Scientist: The target is an HPt domain-containing protein from Saprospira: MTALHLQLDRLKQLVGQEDKQWRPFLIDFAQELQQMQMALKNAKINKNWSKIGQLLHQLKSNLHLFGCLEAYQMAQDLEAFTQLKSPKMSLFIESFQDFLSLLKSIELEAENWPK

The starting design is a 70-residue minibinder: MSLEELTEEELEEKLRSKRKEFLKKVPDIIDEARRENPDEDPIEAADRYLEKYWADIERLIDGYNKALEQ

Backbone model:
């Protein structure tokens, strides 16, 4: 079965090919995704465009490291939106909610990664 | 620093903290790689800079793992 969102080759090349070398990073990444989902939701409630952009910038680099290319591209597009002079929530919110749903799917995939 | 005085639980926490520190630094390392090498393939530049940063902390992680083997 092909993984839906994660691709671990880059991580394994960096930290090692054995489970004990890379799996702890995958577990830590799942925890980061959970925390980032909450932080993004809070920043959106507060309409804090700068904070949303900071979180997306921070998150997209790890999405790339863990091979989540679709989520990486969405994070880039959403980050660019937050940098517009007058971003409008009504034009942002649907893509933002789709992104949060994708992050949850990645978190679950990471938490349930086969032994 | 006296790794011999740390419990197994404290050593595990040090390892977890170092991994989380690494993941938090990844964005800054990639940004630096792209900034310093604007004409290079950004994926290759990022990989090279991440490998250098990982090498810096790998020694500490190996030390904690060796202490746990006691």
């Amino acid at each position: 079965m092909t993984a839906l969102h994660l691709q671990l080759d880059r991580l394994k090349q960096l930290v090692g090919q054995e489970d004990k070398q890379w799996r702890p990073f995958l577990i830590d990444f799942a925890q980061e995704l959970q925390q980032m989902q909450m932080a993004l939701k809070n920043a959106k409630i507060n309409k804090n465009w700068s904070k949303i952009g900071q979180l997306l910038h921070q998150l997209k680099s790890n999405l790339h490291l863990f091979g989540c290319l679709e989520a990486y591209q969405m994070a880039q597009d959403l980050e660019a939106f937050t940098q517009l002079k007058s971003p409008k929530m009504s034009l942002f919110i649907e893509s933002f909610q789709d992104f949060l749903s994708l992050l949850k799917s990645i978190e679950l995939e990471a938490e349930n990664w086969p032994k | 620093m006296s790794l011999e005085e740390l419990t197994e639980e404290e050593l595990e926490e040090k390892l977890r903290s170092k991994r989380k520190e690494f993941l938090k630094k990844v964005p800054d390392i990639i940004d630096e790689a792209r900034r310093e090498n604007p004409d290079e393939d950004p994926i290759e530049a990022a990989d090279r800079y991440l490998e250098k940063y990982w090498a810096d902390i790998e020694r500490l992680i190996d030390g904690y793992n060796k202490a746990l083997e006691q």

Where does it sit?

Colleague: Against a helical surface. Binder helix 1 runs from the target's F25 and D28 past N62 and S61 to H57, while helix 2 covers the target's hydrophobic L14 and V15 and reaches R10. Every structure and binding outcome here comes from prediction, not measurement.

Scientist: Would a design with K14R and I57Y be a stronger or a weaker candidate?

Colleague: Weaker, the prediction suggests, so the start remains the incumbent. Neither binder position has a steady target contact beforehand, and the variant cannot be placed reliably, so contacts don't explain the drop.

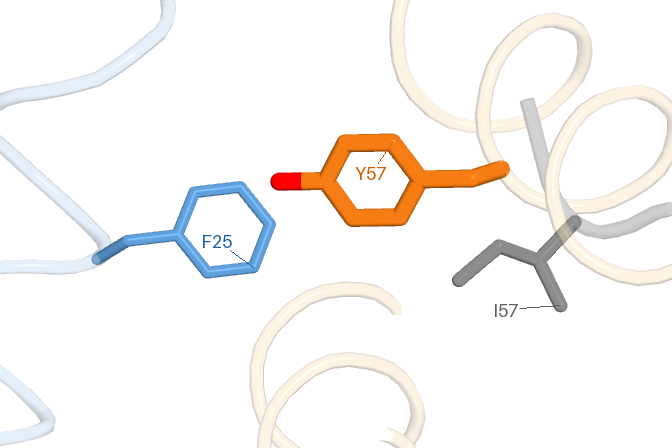
I57Y near target F25, with the variant overlaid on the earlier pose; old side chains are gray, new ones orange and target residues blue. The close-ups each come from a single predicted structure, whose polar contacts are dashed; only those that persist from model to model count as bonds in the text.

Scientist: Verdict on L23F, D31H and D47E?

Colleague: Predicted to be detrimental. All three alter existing contacts: binder L23 rests on target F25 and F66, D31 hydrogen-bonds to target H57, and D47 forms a salt bridge with target R10. No dependable pose emerges, so the culprit is unclear.

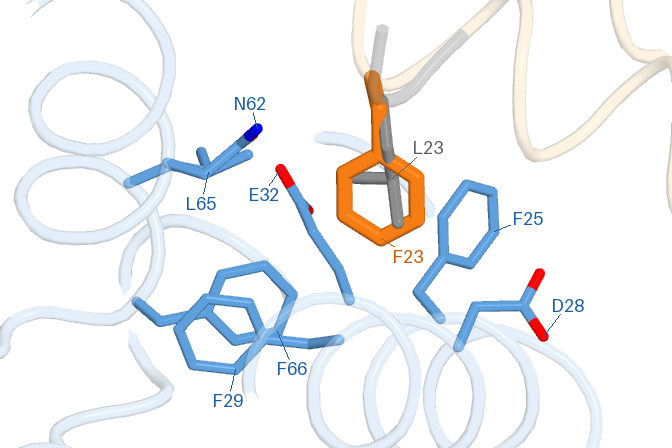
L23F among target F25, N62, F66 and their neighbors.

Scientist: Do I30F, W54L and E58N undermine what the incumbent does well?

Colleague: No, they are predicted to build on it, and this design takes over. In helix 1, F30 keeps target S61 and adds H64. In helix 2, the smaller L54 gives up target F25 but still covers L14 and V15, and N58 newly hydrogen-bonds to the target's L14 backbone. Those additions may outweigh some packing lost by binder F22 and L23, but no edit earns the credit alone.

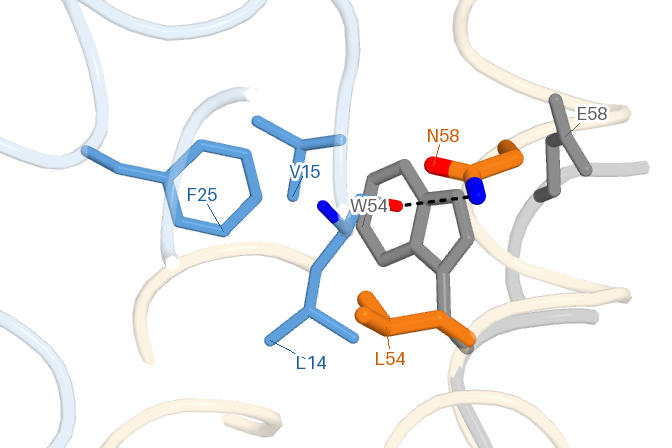
W54L and E58N beside target L14, V15 and F25.

Scientist: Assuming a design with P42V and D47G were built, would it beat the incumbent?

Colleague: Most likely, yes, by prediction, so both edits stay. Binder V42 newly grazes target H64. G47 loses the salt bridge to target R10, but binder D41 picks it up, and I43 settles against target R10 and L65. Removing a side chain may let helix 2 reseat, although the new F30 contact with target H64 and the N58 hydrogen bond disappear.

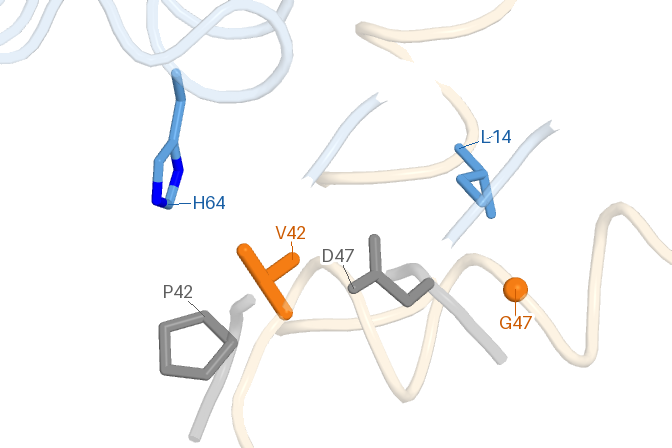
D47G and P42V near target L14 and H64, with the old binder overlaid on the new pose.

Scientist: I'm thinking about I57Y by itself. Worth it?

Colleague: Probably not; binding is predicted to fall. Either side chain lies against target F25. Binder N58 regains its hydrogen bond, but D41 and I43 lose target R10, and I43 also leaves target L65. The cost may come from a shift along helix 2.

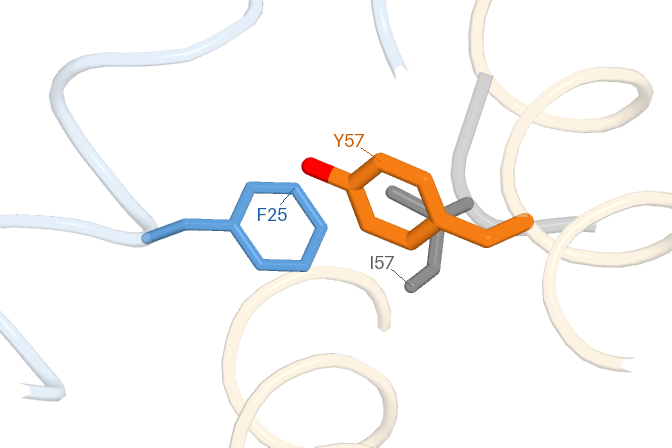
I57Y beside target F25.

Scientist: Would E32K make a stronger or a weaker candidate?

Colleague: Stronger, the prediction says, and it joins the incumbent. This helix 1 position has no steady target contact with either charge. Neighboring binder D31 now packs against target H57, so the effect may be indirect.

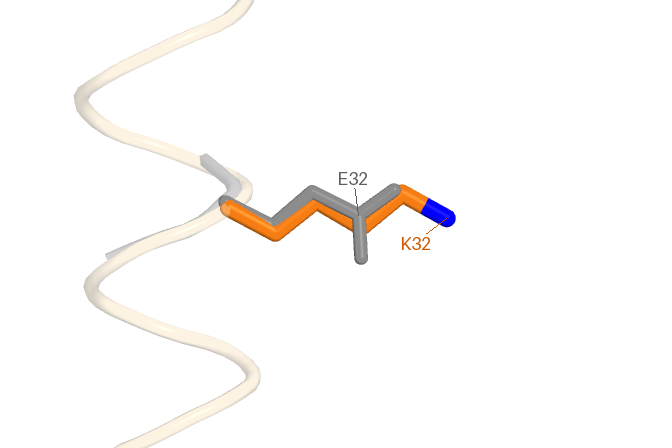
E32K, with no target residue close enough to be drawn.

Scientist: Verdict on L23M, F30L and N65L?

Colleague: Strongly detrimental, as predicted binding goes, with no trustworthy pose. In the incumbent, binder L23 nestles against target D28, F29 and F66, F30 meets target S61, and N65 only brushes target K20. Reshaping two helix 1 contacts together may be costly, but the edits can't be separated.

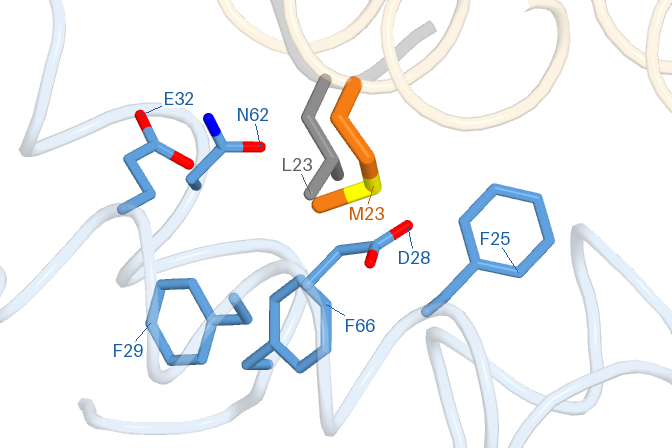
L23M near target D28, F29 and F66, with the variant overlaid on the earlier pose.

Scientist: Do I57Y, G63A and L68K undermine the incumbent?

Colleague: No, they are expected to improve on it, and all three carry forward. Y57 lies on target F25 as isoleucine does, and binder positions 63 and 68 make no steady contact. Binder R19 gains packing on target D28, and L50 on target L14. Alanine favors a helix more than glycine, which may help. Since I57Y alone fares worse in an earlier design, its value may depend on context.

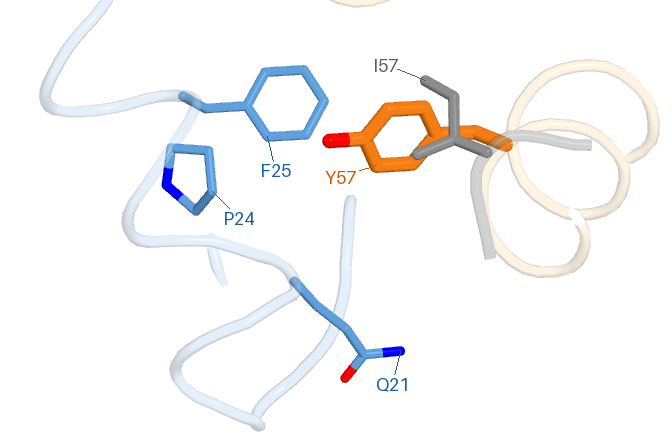
I57Y beside target Q21, P24 and F25.

Scientist: Assuming F30L were built on its own, would it beat the incumbent?

Colleague: Probably not; it is predicted to fall short. Leucine still meets target S61, and binder V26 gains target L65, but helix 2 loses contacts with target L14 and K20, and the bridge to R10 goes. The larger ring may help seat the whole binder.

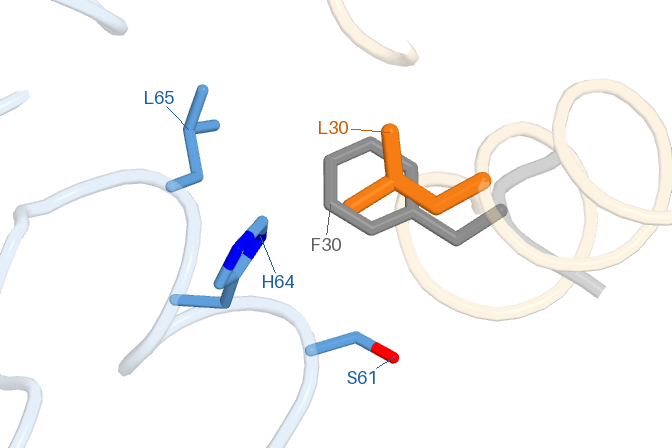
F30L near target S61, H64 and L65.

Scientist: What about N65E? Worth it?

Colleague: Probably, yes. A gain in binding is predicted, so it enters the incumbent. Near the end of helix 2, asparagine only skims target K20, whereas the longer glutamate packs against it. Opposite charges could help, though no salt bridge appears.

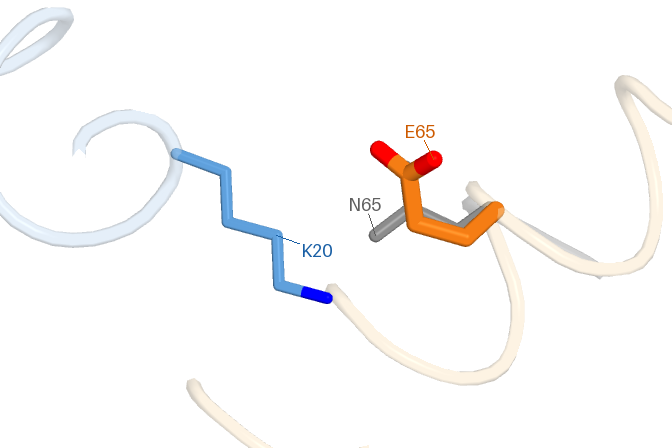
N65E beside target K20.

Scientist: Would F22L, D41W and Y57F give a stronger or a weaker candidate?

Colleague: Much weaker, by prediction, and no convincing pose forms. Binder F22 normally spans target L14, V15 and F25, loop residue D41 pairs with target R10, and Y57 rests on target F25. Shrinking F22 over that hydrophobic patch is a plausible cause, though not an isolated one.

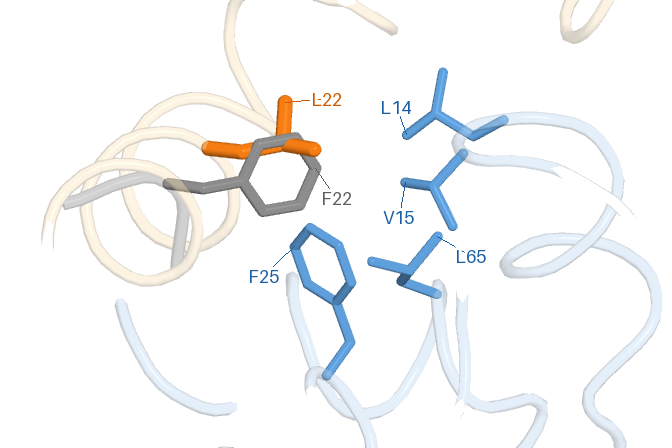
F22L among target L14, V15, F25 and L65.

Scientist: Verdict on E44D?

Colleague: Predicted to be neutral, so E44 stays. Glutamate in helix 2 hardly reaches target Q13, while aspartate hydrogen-bonds to it and forms a salt bridge with target R10. Meanwhile binder F22 loses target V15 and F30 loses target L65, so polar gains may be offset by lost hydrophobic packing.

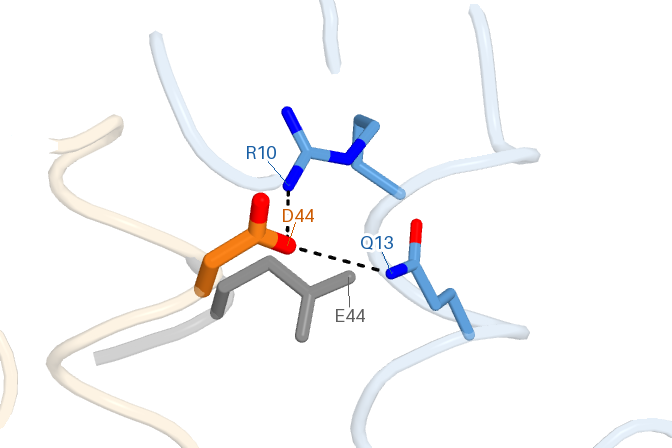
E44D beside target R10 and Q13.

Scientist: Do R34Y, I43T and G47Y undermine the incumbent?

Colleague: Yes, badly, according to the prediction. Binder position 34 loses its hydrogen bond to target Y72, and position 43 trades target R10 and Q13 for H64. Y47, unlike glycine, packs extensively on target R10, L14, H64 and L65 and adds hydrogen bonds. Yet binder F22 comes off target L14 and V15, and R19 loses packing on target D28. The bulky ring may gain its contacts by displacing more useful ones.

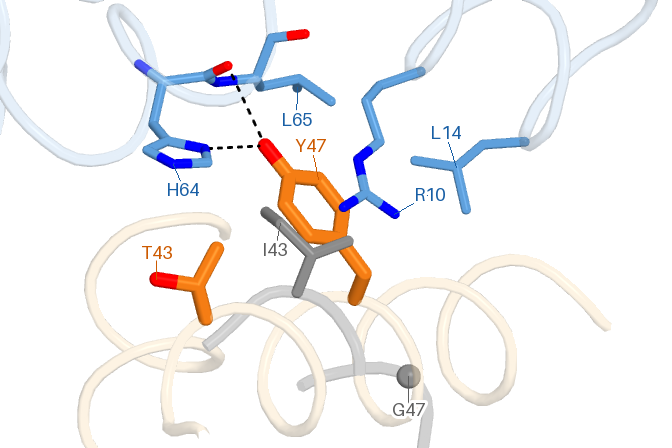
G47Y and I43T near target R10, L14, H64 and L65, with the old binder overlaid on the new pose.

Scientist: Assuming D41Q were built, would it beat the incumbent?

Colleague: Probably not; they are predicted to be even, and D41 stays. Glutamine drops the loop's salt bridge to target R10 and makes no steady contact instead. That bridge therefore seems dispensable, perhaps because water competes well for both charges.

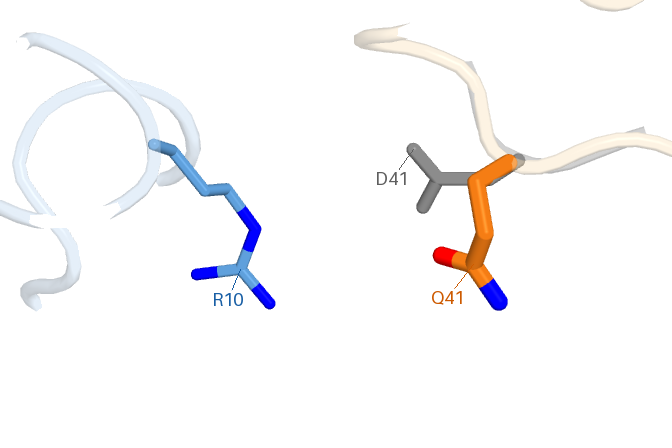
D41Q near target R10.

Scientist: I'm considering E65Y. Worth it?

Colleague: Not for binding; no change is expected, so E65 remains. Tyrosine lies against target K20 just as glutamate does. This suggests that reaching the lysine matters more than carrying a negative charge.

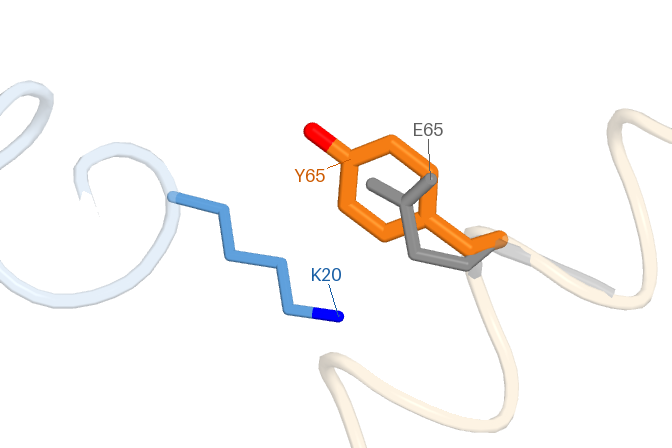
E65Y beside target K20.

Scientist: Would R34A, L50K and L54A make a stronger or a weaker candidate?

Colleague: Far weaker, the prediction indicates. Binder A34 cannot hydrogen-bond to target Y72 as arginine does. Both helix 2 leucines cover target L14 in the incumbent; K50 keeps that contact and hydrogen-bonds to the target's Q13 backbone, but A54 scarcely reaches L14. Thinner hydrophobic cover may contribute, despite added packing from binder L23 and F30.

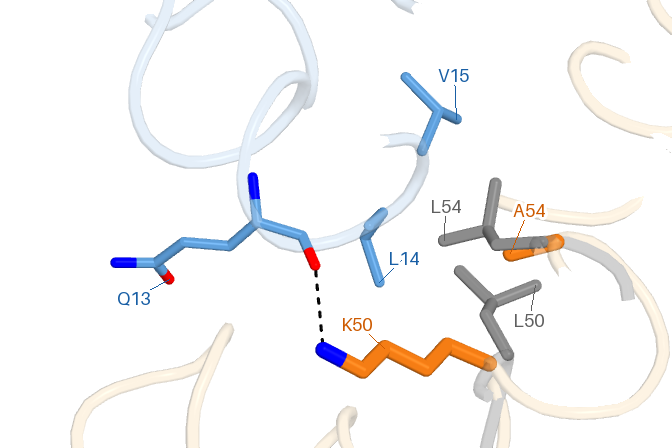
L50K and L54A near target Q13, L14 and V15, with the old binder overlaid on the new pose.

Scientist: Verdict on L23H, Y57N and I61V?

Colleague: Detrimental in the prediction, so the incumbent stands. Binder H23 keeps leucine's contacts and adds hydrogen bonds to target N62 and the F25 backbone. But N57 nearly loses target F25, V61 keeps target K20 without Q21, and binder F22 leaves target V15. The new polar bonds may not repay the lost packing.

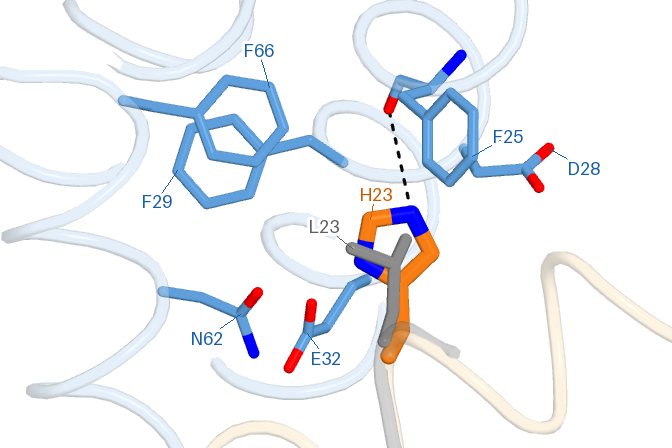
L23H among target F25, D28, N62 and F66.

Scientist: Which design is best overall?

Colleague: The one that adds N65E to the earlier kept edits: I30F, W54L, E58N, P42V, D47G, E32K, I57Y, G63A and L68K. It is predicted to bind far better than the start, with a confidently modelled interface.

Its sequence is: MSLEELTEEELEEKLRSKRKEFLKKVPDIFDKARRENPDEDVIEAAGRYLEKYLADYNRLIDAYEKAKEQ

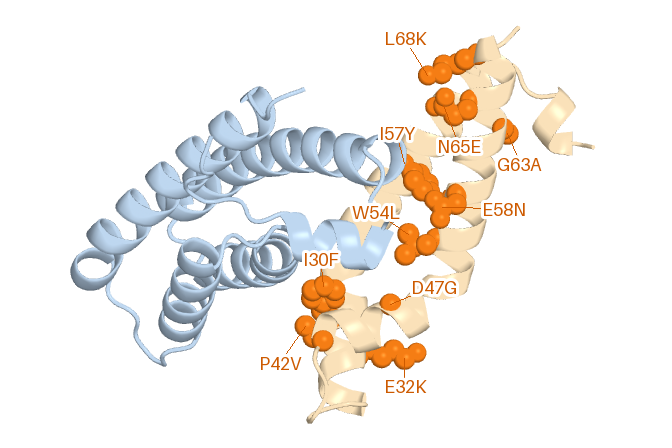
The final complex, with the target pale blue, the binder pale orange and side chains that differ from the start as orange spheres.

Scientist: So what does this target want from a binder?

Colleague: The predictions favor hydrophobic cover over target L14, V15 and F25, supplied by binder F22, L50, L54 and Y57. Along helix 1, they favor phenylalanine over leucine at 30, against target S61 and L65, with V26 and P27 alongside. Binder L23 meets target F66; every replacement appears in a losing design, though always with other edits.

Polar contacts border that packing: binder R19 with target D28, D31 with target H57, R34 with target Y72, and N58 with target Q21. On helix 2, binder I43 lies on target R10 and Q13, glycine seems to suit 47, and I61 and a longer side chain at 65, glutamate or tyrosine, meet target K20.

The predictions caution against bulk at binder position 47 and against trimming F22 or L54, although that evidence comes from combined edits. They show little reward for salt bridges to target R10, or for extra hydrogen bonds that come at the expense of hydrophobic packing.